The binder covers a surface of the DUF317 domain-containing protein from Streptomyces mirabilis where strands bearing hydrophobic side chains lie beside a helix, bordered by loops with prolines and charged residues.

Target sequence: MNGEALRLREWQLGPGQPTLVLEQFSAEEFNLIVDDRADVHFSSKDGRFYLGWFPLGRPGTDGQGWKIADTGTATVRGYHLSFDTETPADIVAAAVARVLETSPRL

The binder is a nanobody, with loops CDR1, CDR2 and CDR3, numbered sequentially along its chain.

Starting sequence: QVQLVESGGGLVQAGGSLRLSCAASGFTYKIVIAAWYRQAPGKEREWVAAIVVFRNETKYADSVKGRFTISRDNAKNTVYLQMNSLKPEDTAVYYCYVDSDRPYWGQGTQVTVSA

Folding the sequences together gives this model.
Amino acid sequence: MNGEALRLREWQLGPGQPTLVLEQFSAEEFNLIVDDRADVHFSSKDGRFYLGWFPLGRPGTDGQGWKIADTGTATVRGYHLSFDTETPADIVAAAVARVLETSPRL
Amino acid sequence: QVQLVESGGGLVQAGGSLRLSCAASGFTYKIVIAAWYRQAPGKEREWVAAIVVFRNETKYADSVKGRFTISRDNAKNTVYLQMNSLKPEDTAVYYCYVDSDRPYWGQGTQVTVSA
């Protein structure tokens, strides 16, 4: 090393427990669809937020296991996040929790 | 070690009934989704029914709605498919599918419906 020692850590691996993500979406606010691939889709009833879980990888992608989408308005662009099938669920859960915490209530 | 063991397949005449069982063991993570798939000779594997365990919600393919019922016995960690009003078109190998941390498949059980 060029004068610096590496700081070692134990990096988290493995997909873990998906319920950490999926249990954040109440039936009062979110519609749940399970499609014919057994992929799970949550949509907010106001049409603004989407979470997909693709245990086998989303068709047409290179192993996308999770997708988050926040729909834009006429004046502000929305965004997408994605994670592969091996992404630890508690990382995905942290992202979802942050989106929900900061999203305006109507 | 994760295991899925299907049982309850067999030969039945059209209009008859069968009940498939899938005993799940060896899971360290909660089961999220349990489902049944089937594959007829020369066809792609197709989804039949699913249960979202943490919501206790069921979904069915249109071809089986009203005839098949998926259910779960939490105490036995077993998933069932009750198949009524069977048709020759239901002839297939039926596979148990369980998703927890990742997908797991059973080895399949043959269902044959004679005319």

All structures and binding changes here come from computational prediction, with nothing measured in the lab. Each mutant is compared with the parent sequence, the best design so far. Residues belong to the binder unless marked as the target's.

Problem: K30 in CDR1 rests against target Q17, and Y97 in CDR3 against target A38. Is predicted binding enhanced by K30R/Y97P?

Solution: No, it is greatly diminished, and the mutant has no reliably modelled position on the target. Arginine keeps the charge, so suspicion falls on proline, which removes an aromatic ring and constrains the backbone.

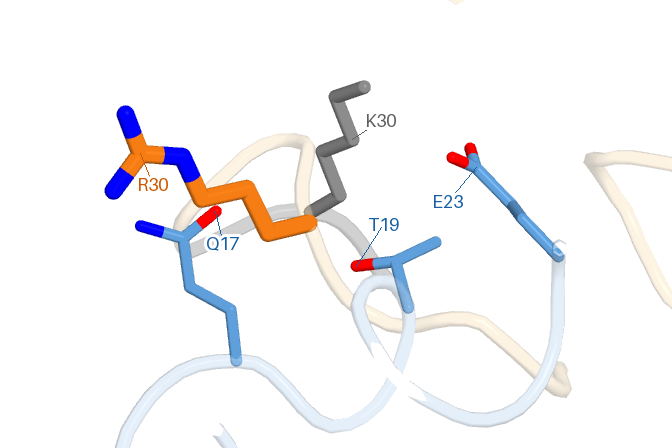
K30R beside target Q17, T19 and E23, with the old side chain gray, the new one orange and target residues blue. Only one of the repeated predictions is pictured each time, with dashes for its possible hydrogen bonds; some don't hold up in repeat predictions, and the text doesn't count them.

Problem: R55 in CDR2 hydrogen-bonds to the backbone of target F25 and touches target A27 and L32. P103 in CDR3 meets target P55 and L56. Would R55V/P103M leave binding unaffected?

Solution: No, predicted binding drops sharply, leaving the contacts uncertain. Valine's side chain cannot donate that hydrogen bond, and methionine lacks proline's rigidity; either may matter.

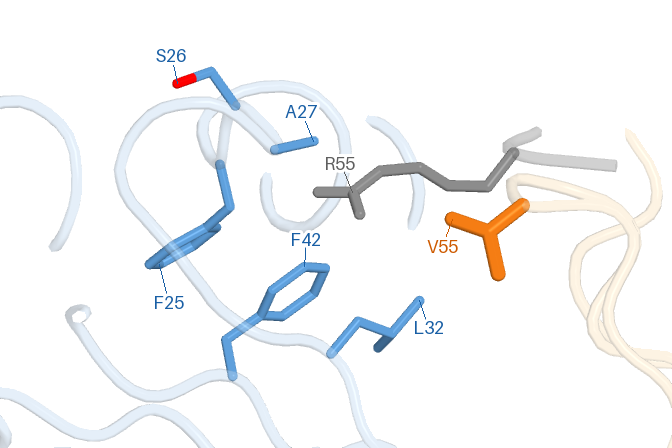
R55V near target F25, A27 and L32.

Problem: V52 in CDR2 lies against target L32, while R102 in CDR3 grazes target P15 and E86. What is the expected outcome of V52K/R102K?

Solution: Probably much weaker binding, with no dependable placement. Putting a charged lysine against a leucine is a plausible cost.

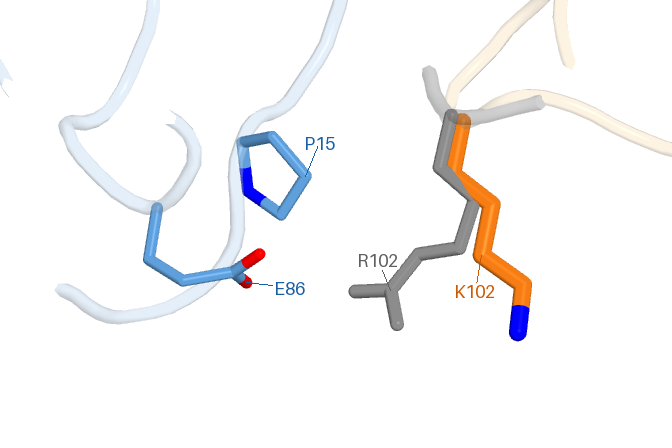
R102K overlaid on the parent's pose, near target P15 and E86.

Problem: E57 in CDR2 brushes target L32, S100 in CDR3 brushes target P18 and W53, and P103 contacts target P55 and L56. Is binding impaired by E57Y/S100K/P103S?

Solution: Yes, severely, in the prediction, and the complex is poorly defined. The larger side chains may crowd the interface while serine loosens CDR3.

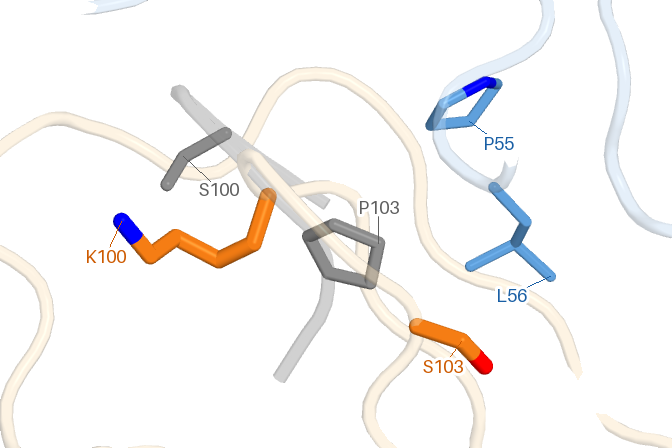
P103S and S100K with target P55 and L56.

Problem: Y29 in CDR1 covers target G16 and Q17, R55 bonds to target F25, and P103 meets target P55 and L56. Does Y29P/R55G/P103I enhance binding?

Solution: No, predicted binding is far weaker, and no trustworthy arrangement emerges. Contacts in all three loops are altered together, so the blame cannot be divided.

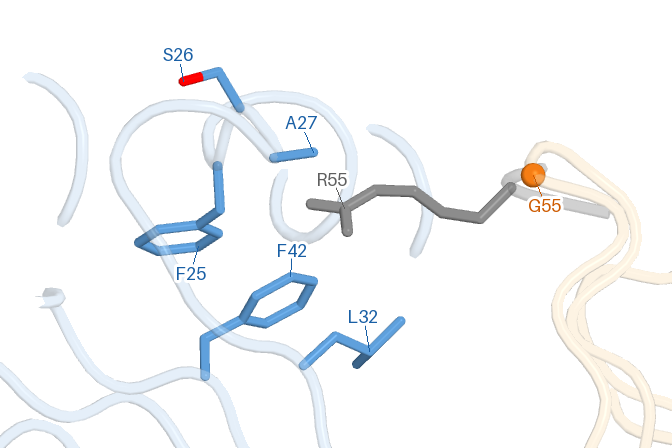
R55G overlaid on the parent's pose, near target F25, A27 and L32.

Problem: R55 reaches target F25, A27 and L32, Y97 touches target A38, and R102 skims target P15 and E86. Is it true that R55L/Y97L/R102W would leave binding unaffected?

Solution: No, computed binding falls steeply, and the new contacts cannot be trusted. Leucine might preserve some nonpolar packing, but replaces neither arginine's hydrogen bond nor tyrosine's ring.

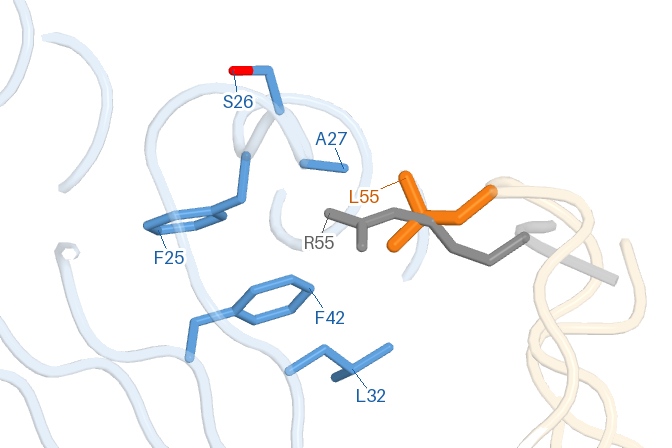
R55L among target F25, L32 and F42.

Problem: I33 in CDR1 sits on target V40, R55 bonds to target F25, and D101 in CDR3 lightly touches target P15, G16 and P18. What should we expect from I33L/R55G/D101I?

Solution: Probably greatly diminished binding, without a settled pose. Losing R55 is a recurring suspect, though other substitutions again accompany it.

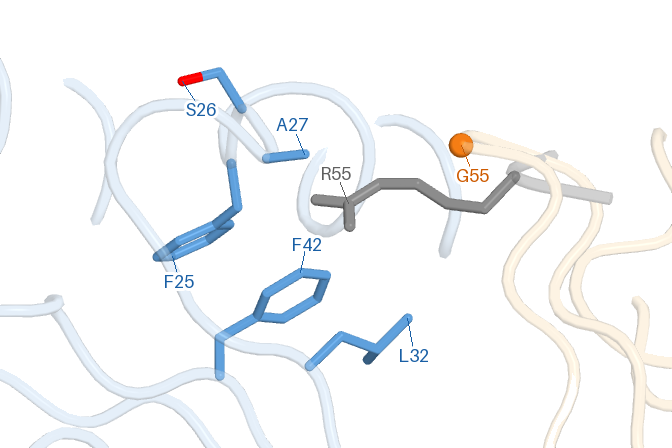
R55G beside target F25, S26 and A27.

Problem: I33 contacts target V40, Y97 target A38, and P103 target P55 and L56. Does I33V/Y97W/P103W impair binding?

Solution: Yes, predicted binding is badly impaired and the placement is doubtful. Two bulky tryptophans may not fit, which could mask any effect of the small trim at position 33.

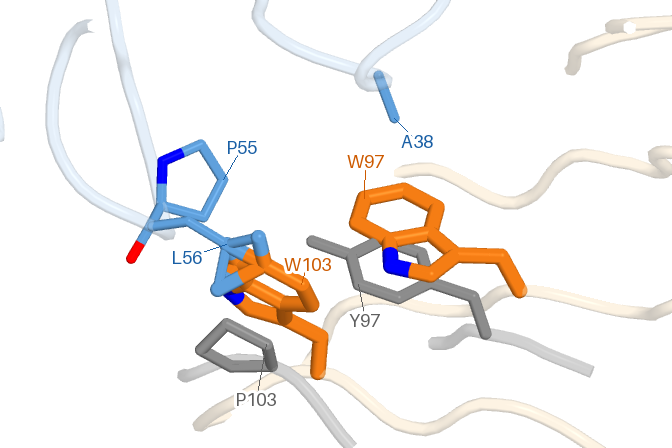
P103W and Y97W with target A38, P55 and L56.

Problem: Y29 lies on target G16 and Q17, Y97 on target A38, and D99 in CDR3 on target W53 and P55. Is binding enhanced by Y29N/Y97F/D99P?

Solution: No, it is predicted to diminish, with the interface unresolved. Asparagine offers less packing surface than tyrosine, phenylalanine lacks the hydroxyl, and proline may bend CDR3 unfavorably.

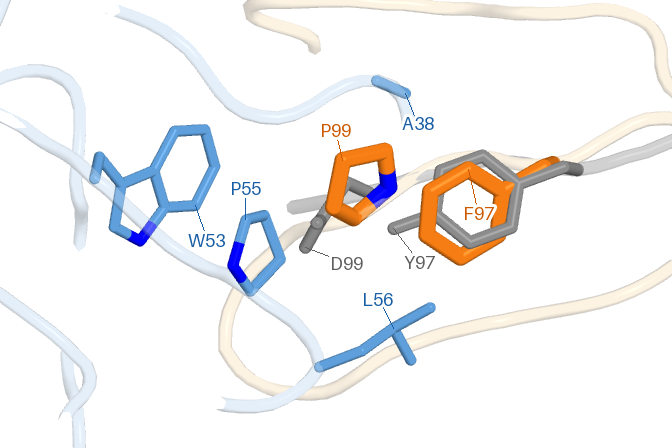
D99P and Y97F with target A38, W53 and P55.

Problem: E57 only just reaches target L32, as D101 does target P15, G16 and P18. Would binding be unaffected by E57M/D101L?

Solution: No, modelled binding drops. Replacing acids near nonpolar residues sounds helpful, and without a credible pose the contacts cannot explain the loss.

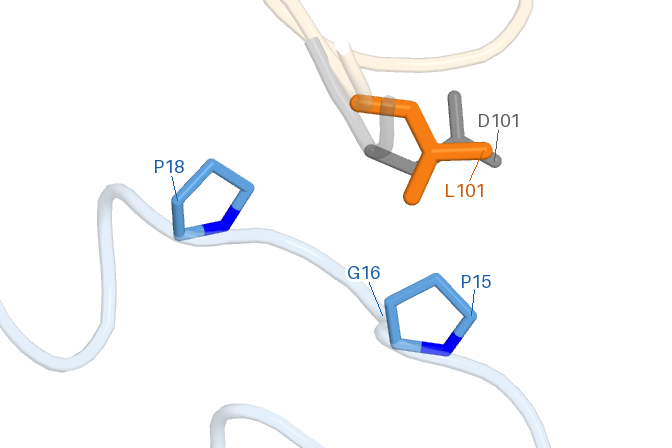
D101L near target P15, G16 and P18.

Problem: R55 bonds to the backbone of target F25, and S100 grazes target P18 and W53. What is the expected outcome of R55Y/S100L?

Solution: Probably much poorer binding, again with uncertain geometry. Tyrosine can donate a hydrogen bond, but its rigid ring may not reproduce arginine's reach. Leucine may also crowd position 100.

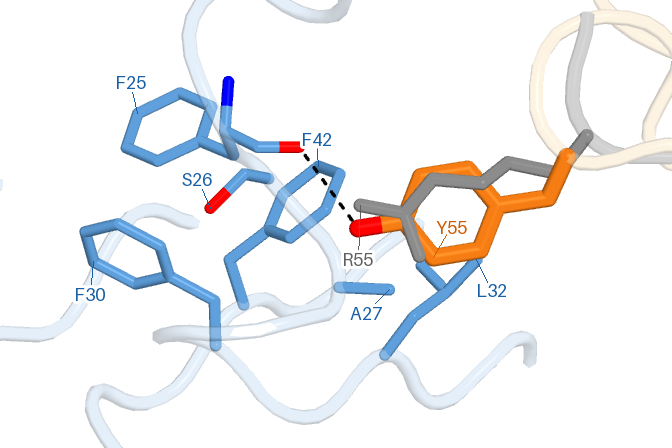
R55Y among target F25, F30, L32 and F42.

Problem: N56 in CDR2 has no lasting target contact, D99 presses on target W53 and P55, and D101 skims target P15, G16 and P18. Is binding impaired by N56G/D99G/D101E?

Solution: Not at all; predicted binding is greatly enhanced, and this mutant becomes the parent sequence. G56 still has no steady partner, G99 only brushes target W53, and the longer E101 now rests on target P15. Removing an acid from a nonpolar patch may avoid the cost of stripping away its water, and glycines may let the loops settle. No single substitution can be credited.

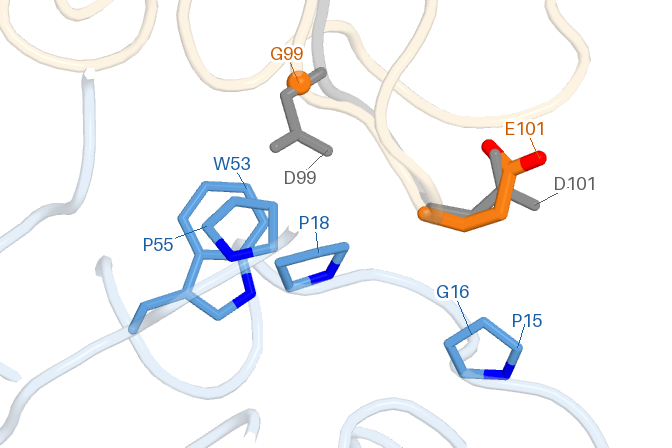
D101E and D99G with target P15, W53 and P55.

Problem: In the new parent sequence, I33 touches target V34, A38 and W53, while E57 grazes target L32. Is binding enhanced by I33V/E57V?

Solution: Yes, the predicted gain is large, and both substitutions are carried forward. V33 fits against target A38, V40 and W53, V57 meets target L32, and binder A50 gains contact with target V34 and A38. Compact nonpolar side chains seem to let the binder sit closer to the strands. I33V also appeared in a losing mutant, a warning against judging a substitution by its company.

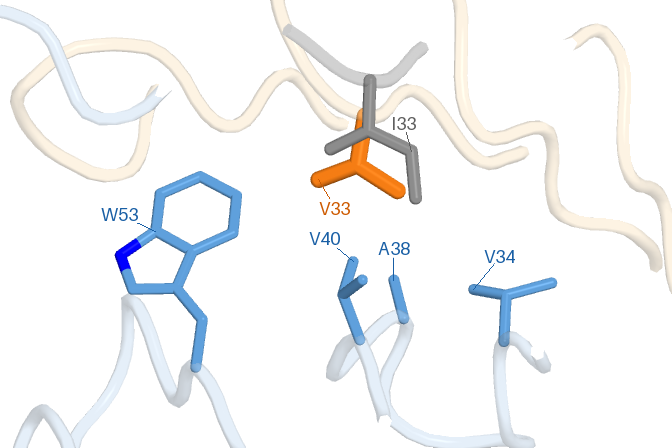
I33V among target V34, A38, V40 and W53.

Problem: V52 rests on target L32 and V34, and S100 brushes target P18 and W53. Is it true that V52F/S100K would leave binding unaffected?

Solution: No, predicted binding drops sharply. F52 reaches target L22, L32 and V40, while K100 remains marginal. F54 trades target L22 for T19 and R55 gains target F42, but V33 loses target V40 and A50 loses target V34. The large ring may wedge its neighbors out of place.

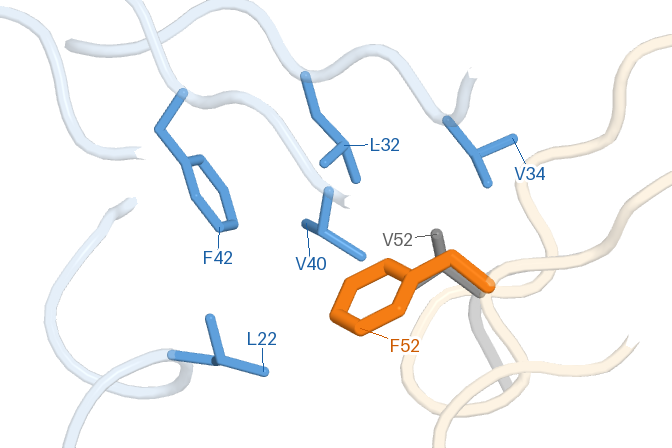
V52F among target L22, L32, V34 and V40.

Problem: V32 in CDR1 touches target P18 and W53, and V33 target A38, V40 and W53. R102 now lies on target P15 and forms a salt bridge with target E86. What is expected of V32L/V33L/R102I?

Solution: Probably far weaker binding, with no reliable complex. The leucines may overfill the space around target W53, and isoleucine cannot form the salt bridge.

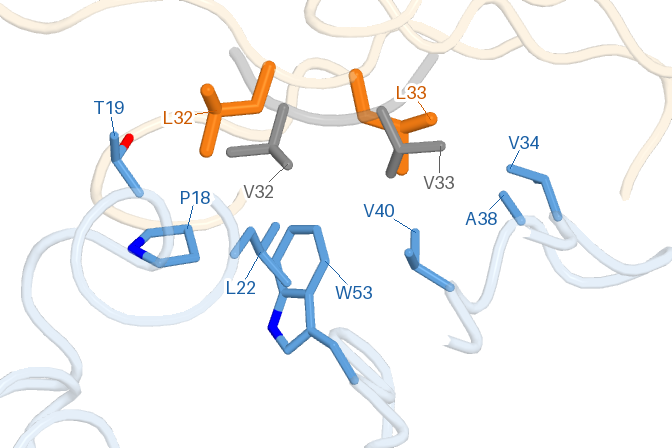
V32L and V33L with target P18, V40 and W53.

Problem: In CDR2, A50 contacts target V34 and A38, and F54 leans on target L22 and E23 in the helix. Is binding impaired by A50P/F54L?

Solution: No, predicted binding is roughly preserved, and the parent sequence is retained. P50 keeps alanine's partners, while L54 merely skims target T19 and E23. Elsewhere K30 gains target T19, R55 target F42 and V57 target I33, while K59 loses target V34. These shifts may offset each other.

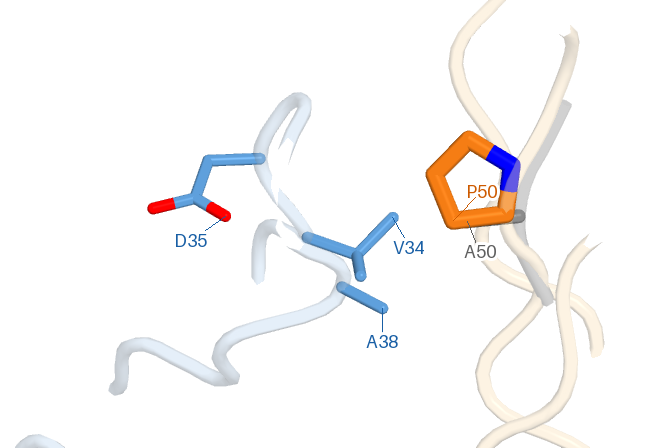
A50P beside target V34, D35 and A38.

Problem: S100 lightly touches target P18 and W53, and P103 sits against target P55 and L56. Does S100Y/P103Y enhance binding?

Solution: No, computed binding is greatly diminished. Both tyrosines keep the old partners, but Y29 loses its packing with target G16, K30 with target Q17, and A50 with target A38. Extra bulk in CDR3 may lever the other loops away.

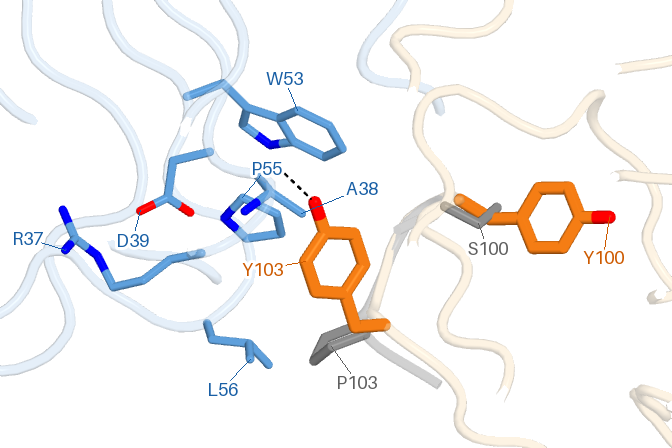
P103Y and S100Y with target W53, P55 and L56.

Problem: G99 grazes target W53, and S100 grazes target P18 and W53. Would G99S/S100E leave binding unaffected?

Solution: No, predicted binding drops. S99 meets target P55, while E100 only brushes target Q17, P18 and W53. R55 gains target A27 and E101 target G16, but K30 loses its backbone hydrogen bond and packing with target Q17, and V33 loses target V40. Enlarging these small residues seems to displace CDR1.

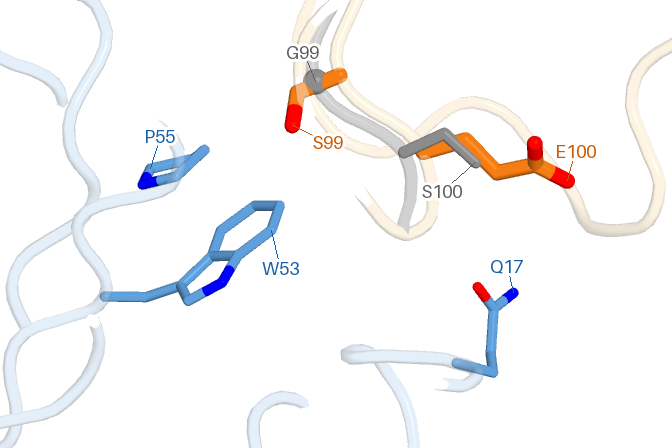
S100E and G99S with target Q17, W53 and P55.

The best design overall carries I33V/N56G/E57V/D99G/D101E. Its interface is confidently modelled, and it is predicted to bind far better than the start.

Final sequence: QVQLVESGGGLVQAGGSLRLSCAASGFTYKIVVAAWYRQAPGKEREWVAAIVVFRGVTKYADSVKGRFTISRDNAKNTVYLQMNSLKPEDTAVYYCYVGSERPYWGQGTQVTVSA

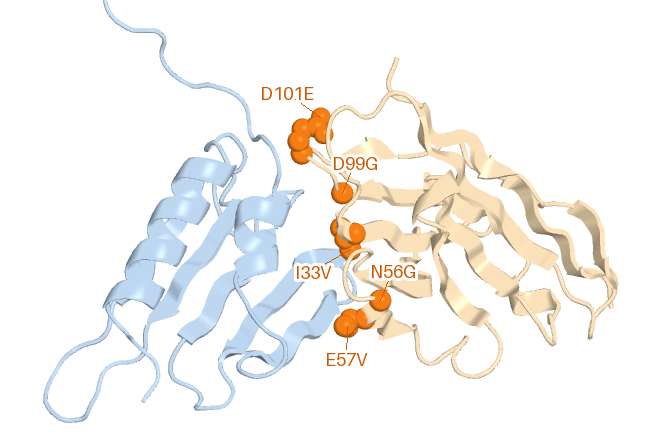
The final complex, with the target pale blue, the binder pale orange and side chains that differ from the start as orange spheres.

The predictions favor compact nonpolar side chains at the center: binder V32, V33, A50, V52 and V57 together cover target L32, V34, A38, V40 and W53. Around them, Y29 and K30 hold target Q17, F54 meets the helix, W47 and K59 reach target D36 and D35 respectively, and Y97 and P103 lie against target L56. Proline at 50 with leucine at 54 appears tolerable.

At the rim, the favored designs keep R55 for the backbone of target F25, R102 for target E86, and glutamate at 101 against target P15, along with small residues at 56, 99 and 100. Because substitutions always came in groups, each preference is an inference. Taken together, the predictions argue against replacing R55, Y97 or P103, putting charge at 52, or adding bulk at 32, 33, 52 or 100.